# Worked Problems in Nanobody Design: Gripping a Cupin Domain

## The target and its site

The target is a cupin domain-containing protein from a Chloroflexota bacterium; cupins are known for their compact β-barrel fold. The binder is a nanobody of 118 residues. Residue numbers simply count along each chain as shown.

Target sequence: MTGSNERLETSAWINPRQIAAAANVNGAVWSLTSSDLNMNVVVISADTPIQRHLNREVDVVVIAVAGEGIVLVDEDEYRLNPQEVLVIPVGAWRSVRPAGTSFSYMTIHRRRAGLWPTRKQ

Starting binder sequence: QVQLQESGGGLVQPGGSLRLSCAASGSTFRISIVGWYRQVPGKERELVATINAGGITDFADSARGRFTISRGNAKNTVYLQMNNLKPEDTAVYYCWSVETPDSDDGTWGQGTQVTVSS

Predicted structure:
């Protein structure tokens, strides 16, 4: 099993569109974590958009998988269709919603020092 | 916004088991990544286990094979089942949640004490 500080031991071979199409819930429906990478397949619907949030640790690659998404990055709006890529820089505020009924996408970024949670003071 | 409350901690002998619960309120909990961290006094919090919306789990090496994590039927509660407990598992256990994996900002519960001692 991966998702700790260890290197990947085997290749991961996925079809993100098939994963997203098979999902019966919204949110991060597939994940991979290794010493180098965090990757996720995320499915959202019009009633479950991703609220405005921040990442102060890493740049994030967003790859549109299915449907059309609207990604806000600070003051800028990006409409993403499948196969399009948006790189969101560290420190930018972002939010994601479908343009239609649903949107699925991948996020990819390097392993964060604060892995998953950042403690709030 | 999500608010988190842990329960289920206590005193247990080595080799025993405990089940921790994290109860949440908030519309995003069902789509969130939820996890458990623990903290020994004088040390930093360390990851124990996570579960995402799709049910995919991840574990720290110290927990792998002994602990399991699951979502409750109503999906507003997450459980950490801890088996074969050892004195080094003694810590305050915190529930944590973040809406999306690319967020660096999540919500912490207040913690529940687990003490493994004879």
């Amino acid at each position: 099993m991966t998702g700790s500080n260890e290197r990947l031991e085997t290749s991961a071979w996925i079809n993100p569109r098939q994963i997203a199409a098979a999902a019966n819930v919204n949110g991060a429906v597939w994940s991979l974590t290794s010493s180098d990478l965090n990757m996720n397949v995320v499915v959202i619907s019009a009633d479950t958009p991703i609220q405005r949030h921040l990442n102060r640790e890493v740049d994030v690659v967003v790859i549109a998988v299915a449907g059309e998404g609207i990604v806000l990055v600070d003051e800028d709006e990006y409409r993403l269709n499948p196969q399009e890529v948006l790189v969101i820089p560290v420190g930018a505020w972002r939010s994601v919603r479908p343009a239609g009924t649903s949107f699925s996408y991948m996020t990819i970024h390097r392993r964060r020092a604060g892995l998953w949670p950042t403690r709030k003071q | 916004q999500v608010q988190l409350q842990e329960s289920g901690g206590g005193l247990v002998q080595p080799g025993g088991s405990l089940r921790l619960s994290c109860a949440a309120s908030g519309s995003t909990f069902r789509i969130s990544i939820v996890g458990w961290y623990r903290q020994v006094p004088g040390k930093e919090r360390e990851l124990v286990a996570t579960i995402n919306a799709g049910g995919i789990t991840d574990f720290a090496d110290s927990a792998r094979g002994r602990f399991t994590i699951s979502r409750g039927n109503a999906k507003n509660t997450v459980y950490l089942q801890m088996n074969n407990l050892k004195p080094e598992d003694t810590a305050v256990y915190y529930c944590w949640s973040v809406e999306t994996p690319d967020s660096d900002d999540g919500t912490w519960g207040q913690g529940t004490q687990v003490t493994v001692s004879s």

The site mixes strand and loop. Strand residues such as the target's Trp30, Ser31, Asn40 and Arg94 sit beside loops around Ala28, His53 to Glu57, and Leu115 to Pro117. It offers backbone groups to hydrogen-bond, positively charged arginines, and greasy patches.

Each round makes one change to the template, the best design so far, and compares the two. Structures and outcomes alike come from computation; nothing here has been measured.

## The third loop and the target's 53–57 loop

Problem 1. The binder's Asp104, in CDR3, pairs backbone to backbone with the target's Leu54, packs on Asn55 and Arg56, and forms a salt bridge with Arg56. Target Glu57, a like charge, is also close. Comment on whether Asp104→Gly favours or disfavours binding to the target.

Solution. It is predicted to disfavour binding, and by a wide margin, so the template stays as it is. The model finds no dependable placement for the variant, so its new contacts can't be read. A likely reason is that glycine has no charge to offer Arg56.

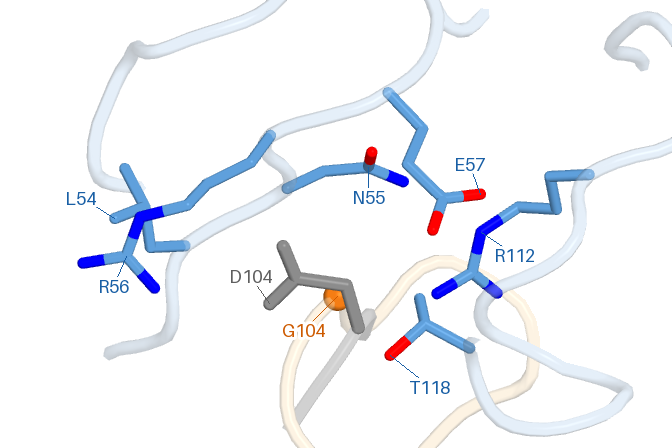
Close-up of Asp104→Gly, with the old side chain gray, the new residue orange and the target's Leu54, Asn55, Arg56, Glu57, Arg112 and Thr118 blue. Only one of the repeated predictions is pictured each time, with dashes for its possible hydrogen bonds; the text goes by what most predictions agree on, which may be fewer bonds.

## The second loop over Ala28 to Ser31

Problem 2. Ile56, in the binder's CDR2, packs on the target's Trp30. Would you expect Ile56→Asp to loosen this binder's hold on the target?

Solution. No, the predicted hold tightens, and Asp56 enters the template. Its side chain now hydrogen-bonds to the backbone of the target's Ser31. Elsewhere, the binder's Trp96 gives up its packing on target Pro117. Perhaps a polar side chain suits the exposed backbone here better than a greasy one.

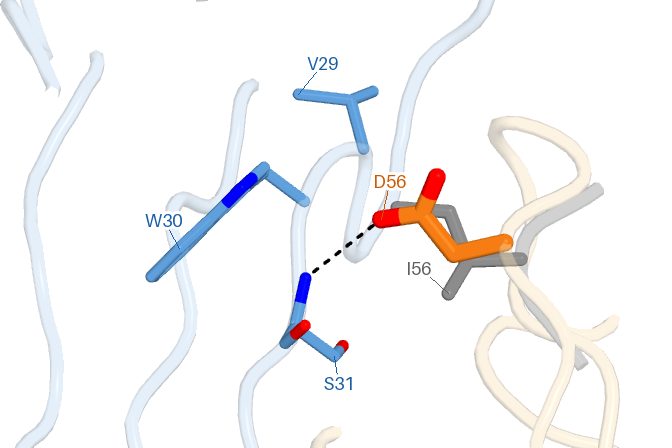
Close-up of Ile56→Asp beside the target's Val29, Trp30 and Ser31.

Problem 3. Gly54, also in CDR2, has no side chain; it meets the target's Ala28 through a backbone-to-backbone hydrogen bond. Is binding to the target enhanced by the Gly54→Pro variant?

Solution. No, it is predicted to be greatly diminished, and the change is dropped. Pro54 packs on the target's Val25 and Val29, but the bond to Ala28 is gone. Neighbours suffer too: the binder's Asn52 loses its packing on Ala28 and its hydrogen bond to Ser31, and Ala53 loses its packing on Gly27. Binder Pro101 gains a contact with Leu115. The likely trouble is added bulk where glycine has none.

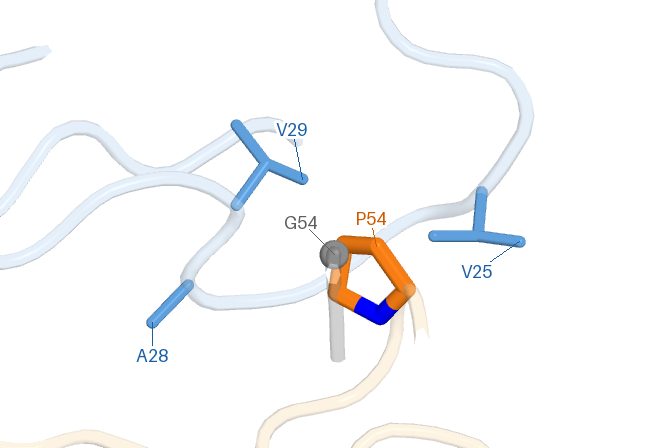
Close-up of Gly54→Pro with the target's Val25, Ala28 and Val29.

Problem 4. The same glycine, with the same backbone bond to the target's Ala28, is now given a short acidic side chain. If we swap in the Gly54→Asp variant, does the binder hold onto the target any differently?

Solution. Yes, it loses hold by a large margin in the prediction, and the template keeps Gly54. No trustworthy pose emerges, so there are no new contacts to interpret. Extra size is again a plausible cause, though the model can't show it directly.

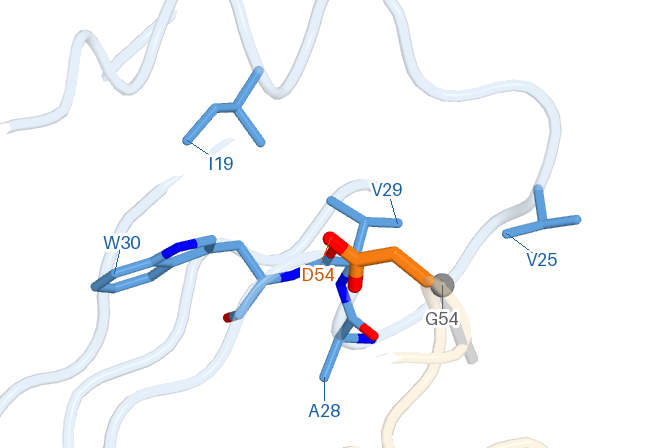
Close-up of Gly54→Asp, laid onto the earlier design's pose, with the target's Ile19, Val25, Ala28, Val29 and Trp30.

## The outer edge of the second loop

Problem 5. Phe59 lies at the far end of CDR2 and makes only slight contact with the target's Gly3. If the binder carried Phe59→Asn, would its binding to the target get stronger?

Solution. Yes, it is predicted to get stronger, and Asn59 joins the template. The new residue itself still makes only marginal contact, with the target's Gly3 and Ser4. The gains lie elsewhere: the side chains of the binder's Arg30 and Glu99 now hydrogen-bond to the backbones of target Pro49 and Gln51. Why a change at position 59 should bring them isn't clear from the contacts.

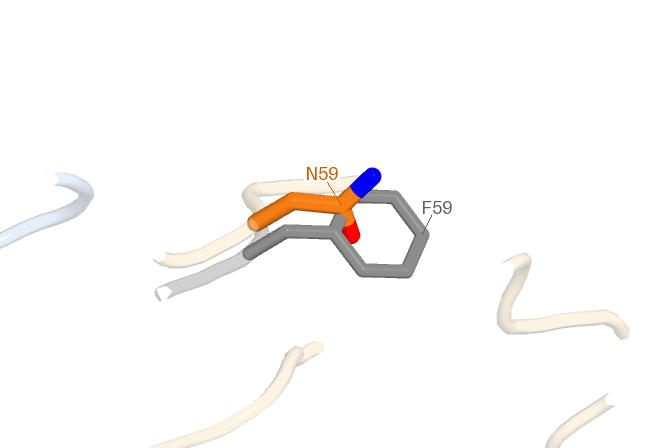
Close-up of Phe59→Asn, where no target residue is close enough to be drawn.

## The second loop's glycine and the first loop

Problem 6. Gly54 still holds the target's Ala28 backbone to backbone. Up, down, or flat: predicted binding after Gly54→Thr?

Solution. Down, and steeply; the template is unchanged. Thr54 packs on the target's Trp30, but the Ala28 bond disappears and the whole pose shifts. The binder's Arg30 loses its hydrogen bond to the backbone of Pro49 and its packing on Gln51, while Ser32 loses its hydrogen bond to the backbone of Ala28. A side chain probably doesn't fit here without disturbing the binder's placement.

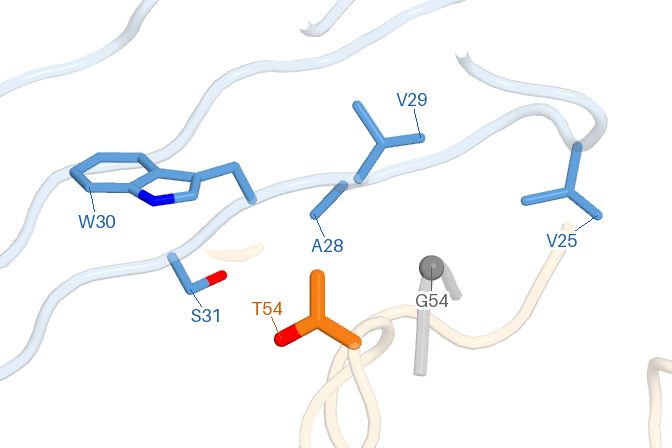
Close-up of Gly54→Thr with the target's Val25, Ala28, Val29, Trp30 and Ser31.

Problem 7. Ser32, in the binder's CDR1, hydrogen-bonds through its side chain to the backbone of the target's Ala28. Comment on whether Ser32→Tyr favours or disfavours binding to the target.

Solution. It strongly disfavours binding, according to the prediction, and Ser32 remains. Tyr32 only grazes Ala28 and the hydrogen bond is lost, along with the packing of the binder's Arg30 on target Gln51. Tyrosine can also hydrogen-bond, so size is the likelier problem: serine is small enough for this spot.

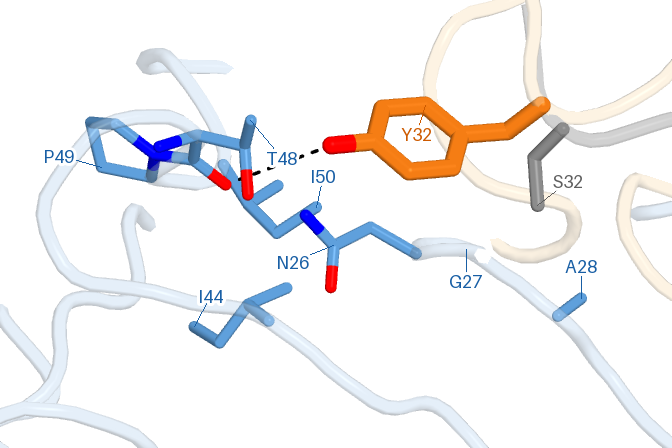
Close-up of Ser32→Tyr with the target's Asn26, Gly27, Ala28, Ile44, Thr48, Pro49 and Ile50.

## The second loop, residues 52 to 56

Problem 8. Gly54 again, bonded backbone to backbone with the target's Ala28, this time takes a longer acidic side chain. Would you expect Gly54→Glu to loosen this binder's hold on the target?

Solution. Yes, the predicted hold loosens badly, and the change is not kept. The model can't settle on a reliable arrangement, so the new contacts stay unknown. Bulk at a glycine position remains the simplest inference.

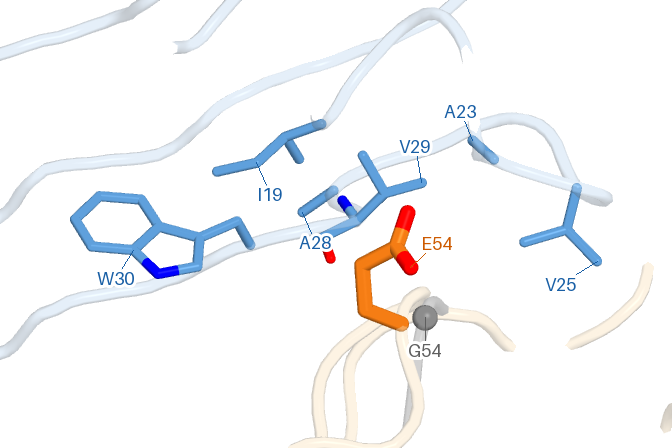
Close-up of Gly54→Glu, laid onto the earlier design's pose, with the target's Ile19, Ala23, Val25, Ala28, Val29 and Trp30.

Problem 9. The template's Asp56 hydrogen-bonds through its side chain to the backbone of the target's Ser31. Is binding to the target enhanced by the Asp56→Phe variant?

Solution. No, the prediction has it diminished, and Asp56 stays. Phe56 packs on the target's Val29 and Trp30 but gives up the bond to Ser31. The binder's Arg30 and Glu99 also lose contacts with target Gln51. As with isoleucine earlier, greasy packing seems a poorer bargain here than a polar link.

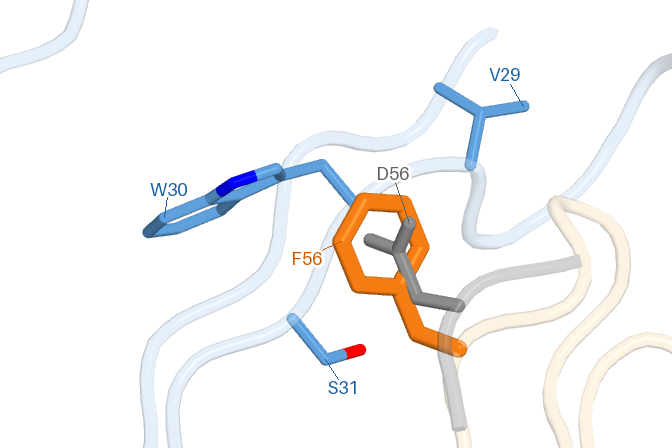
Close-up of Asp56→Phe with the target's Val29, Trp30 and Ser31.

Problem 10. Asn52, in CDR2, packs on the target's Ala28, hydrogen-bonds to its backbone, and hydrogen-bonds to Ser31. If we swap in the Asn52→Ser variant, does the binder hold onto the target any differently?

Solution. Yes, it is predicted to lose much of its hold, and Asn52 is retained. Ser52 makes only faint contact with Ala28 and Ser31. The binder's Asp58 gains a hydrogen bond to the backbone of target Ser4, while Pro101 loses its packing on Val42. Serine is polar too, but probably too short to replace asparagine's bonds.

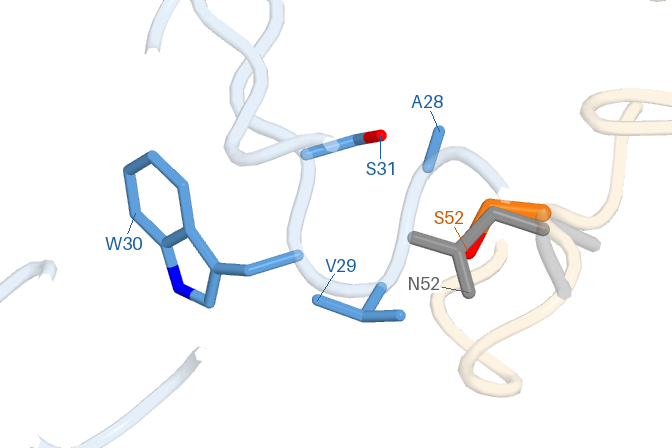
Close-up of Asn52→Ser with the target's Ala28, Val29, Trp30 and Ser31.

## The third loop, from Leu115 to His53

Problem 11. Trp96, in the binder's CDR3, packs on the target's Leu115. If the binder carried Trp96→Met, would its binding to the target get stronger?

Solution. Yes, stronger in the prediction, and Met96 enters the template. Met96 packs on the same Leu115, so the listed contacts don't explain the gain. They show only that a smaller greasy side chain can keep this contact.

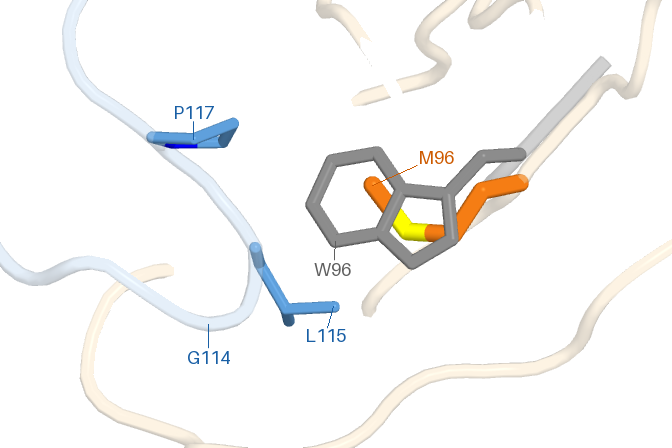
Close-up of Trp96→Met with the target's Gly114, Leu115 and Pro117.

Problem 12. Asp105, in CDR3, has only a slight touch on the target's Leu115. Up, down, or flat: predicted binding after Asp105→Leu?

Solution. Down, so the change is set aside. Leu105 packs on the target's His53 and Trp93, but the binder's pose shifts. More contact at this one residue evidently doesn't guarantee a better score for the whole; the shift may be the cost.

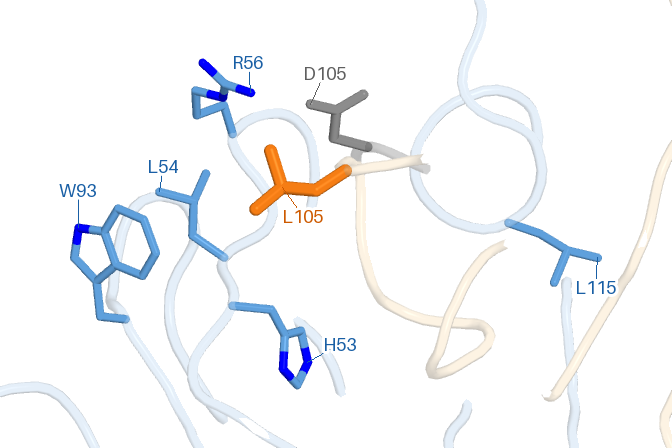
Close-up of Asp105→Leu with the target's His53, Leu54, Arg56, Trp93 and Leu115.

Problem 13. Ser103, in CDR3, packs on the target's His53, and its backbone hydrogen-bonds to Arg112. Comment on whether Ser103→Gln favours or disfavours binding to the target.

Solution. It is predicted to disfavour binding, and Ser103 stays. Yet Gln103 keeps both contacts, and the binder's Arg64 even gains a salt bridge with target Glu6. The contacts leave this result unexplained; the larger side chain may carry a cost they don't show.

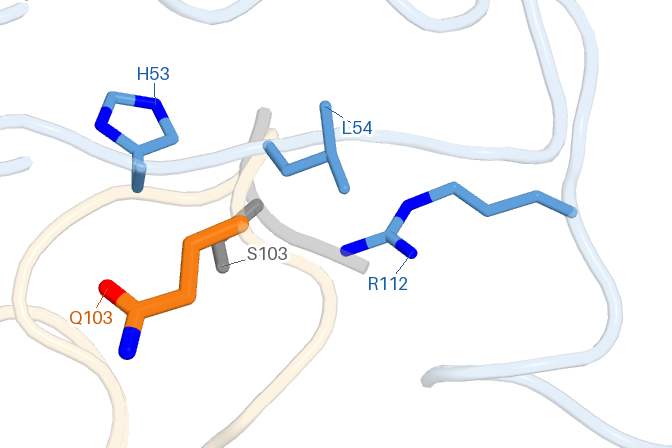
Close-up of Ser103→Gln with the target's His53, Leu54 and Arg112.

## The second loop and the target's first residues

Problem 14. Asp58, in CDR2, packs on the target's Gly3 and Ser4. Would you expect Asp58→Phe to loosen this binder's hold on the target?

Solution. No, the predicted hold tightens, and Phe58 joins the template. It packs on the target's Glu6 and Thr33 instead. Elsewhere, the binder's Glu44 gains a salt bridge with target Lys120, and the backbone of Asp61 a hydrogen bond to Glu6. A large aromatic ring plausibly offers more packing surface here, though the distant gains may matter as much.

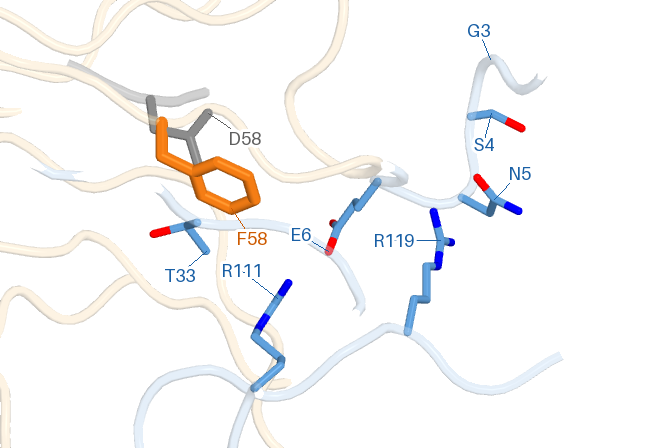
Close-up of Asp58→Phe with the target's Gly3, Ser4, Asn5, Glu6, Thr33, Arg111 and Arg119.

## The third loop at Arg94 and Arg56

Problem 15. Asp102, in CDR3, forms a salt bridge with the target's Arg94, hydrogen-bonds to His53, packs on His53 and Val60, and bonds through its backbone to Asn55. Is binding to the target enhanced by the Asp102→Tyr variant?

Solution. No, it is predicted to be sharply diminished, and Asp102 is kept. Tyr102 packs on His53, Val60, Arg94 and Thr107, and its backbone bonds to Asn55 and Arg112. The binder's Asp104 gains a salt bridge with Arg112, while Pro101 loses its packing on Val42. Despite the wider packing, the salt bridge to Arg94 is gone; an uncharged tyrosine can't supply it, which is the likely loss.

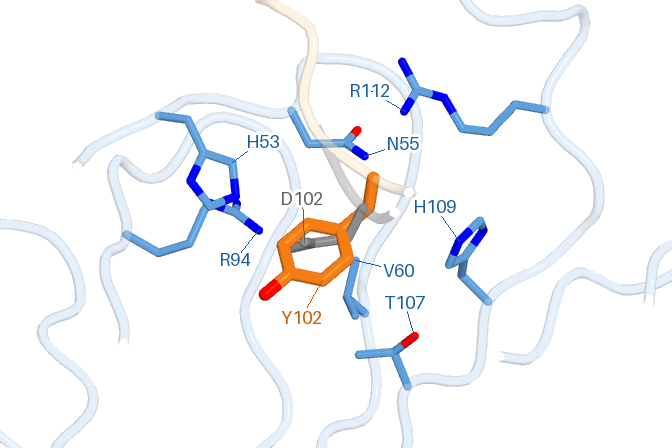
Close-up of Asp102→Tyr with the target's His53, Asn55, Val60, Arg94, Thr107, His109 and Arg112.

Problem 16. Asp105 still does little more than brush the target's Leu115. If we swap in the Asp105→Thr variant, does the binder hold onto the target any differently?

Solution. Not really; the prediction is about the same as before, and the template keeps Asp105. Thr105 does gain a hydrogen bond to the target's Arg56. Perhaps that adds little because Asp104 already engages the same arginine.

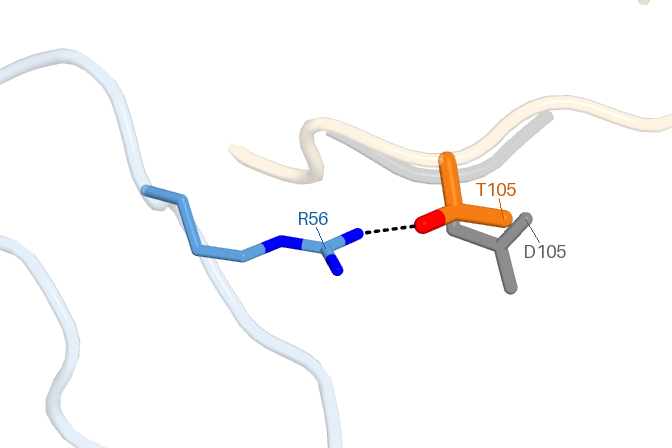
Close-up of Asp105→Thr with the target's Arg56.

## The best design

The overall best is the template left after Asp58→Phe. It carries four changes from the start: Ile56→Asp, Asp58→Phe, Phe59→Asn and Trp96→Met. It is predicted to bind far better than the starting design, with a confidently modelled interface.

Final binder sequence: QVQLQESGGGLVQPGGSLRLSCAASGSTFRISIVGWYRQVPGKERELVATINAGGDTFNADSARGRFTISRGNAKNTVYLQMNNLKPEDTAVYYCMSVETPDSDDGTWGQGTQVTVSS

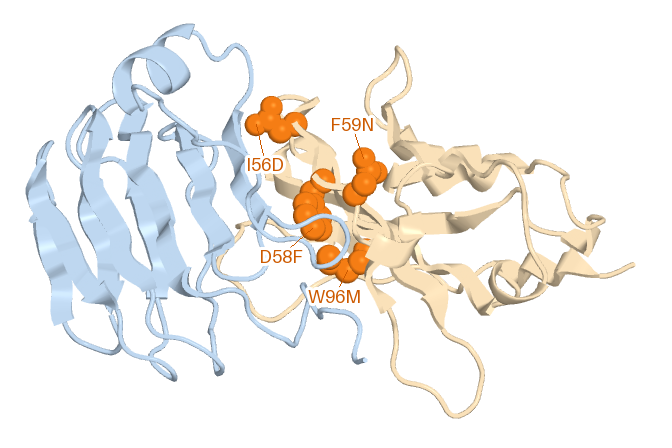
The whole final complex, with the target pale blue, the binder pale orange and the side chains that differ from the start shown as orange spheres.

## What this target wants from a binder

The predictions favor a binder that meets the target's Ala28 to Ser31 stretch with small or polar residues. Position 54 should stay glycine: proline, aspartate, threonine and glutamate all fare far worse there. Position 52 wants asparagine rather than the shorter serine, and position 32 wants serine rather than bulky tyrosine. At position 56, aspartate outdoes both isoleucine and phenylalanine, so a polar partner for Ser31's backbone looks preferable to greasy packing on Trp30.

In the third loop, acidic side chains face the target's arginines: Asp102 meets Arg94 and Asp104 meets Arg56. Losing either acid is predicted to be very costly, though each was tested with only one substitute. Position 103 prefers serine to glutamine for reasons the contacts don't reveal. Position 105 tolerates threonine but not leucine, so it is a poor place to add grease.

Greasy side chains earn their place at the margins. Phenylalanine at 58 is favoured over aspartate near Glu6 and Thr33, and methionine at 96 over tryptophan against Leu115. Asparagine at 59 also helps, for unclear reasons. What to avoid is bulk at the tight spots, lost charge opposite the arginines, and the assumption that more packing always means stronger predicted binding.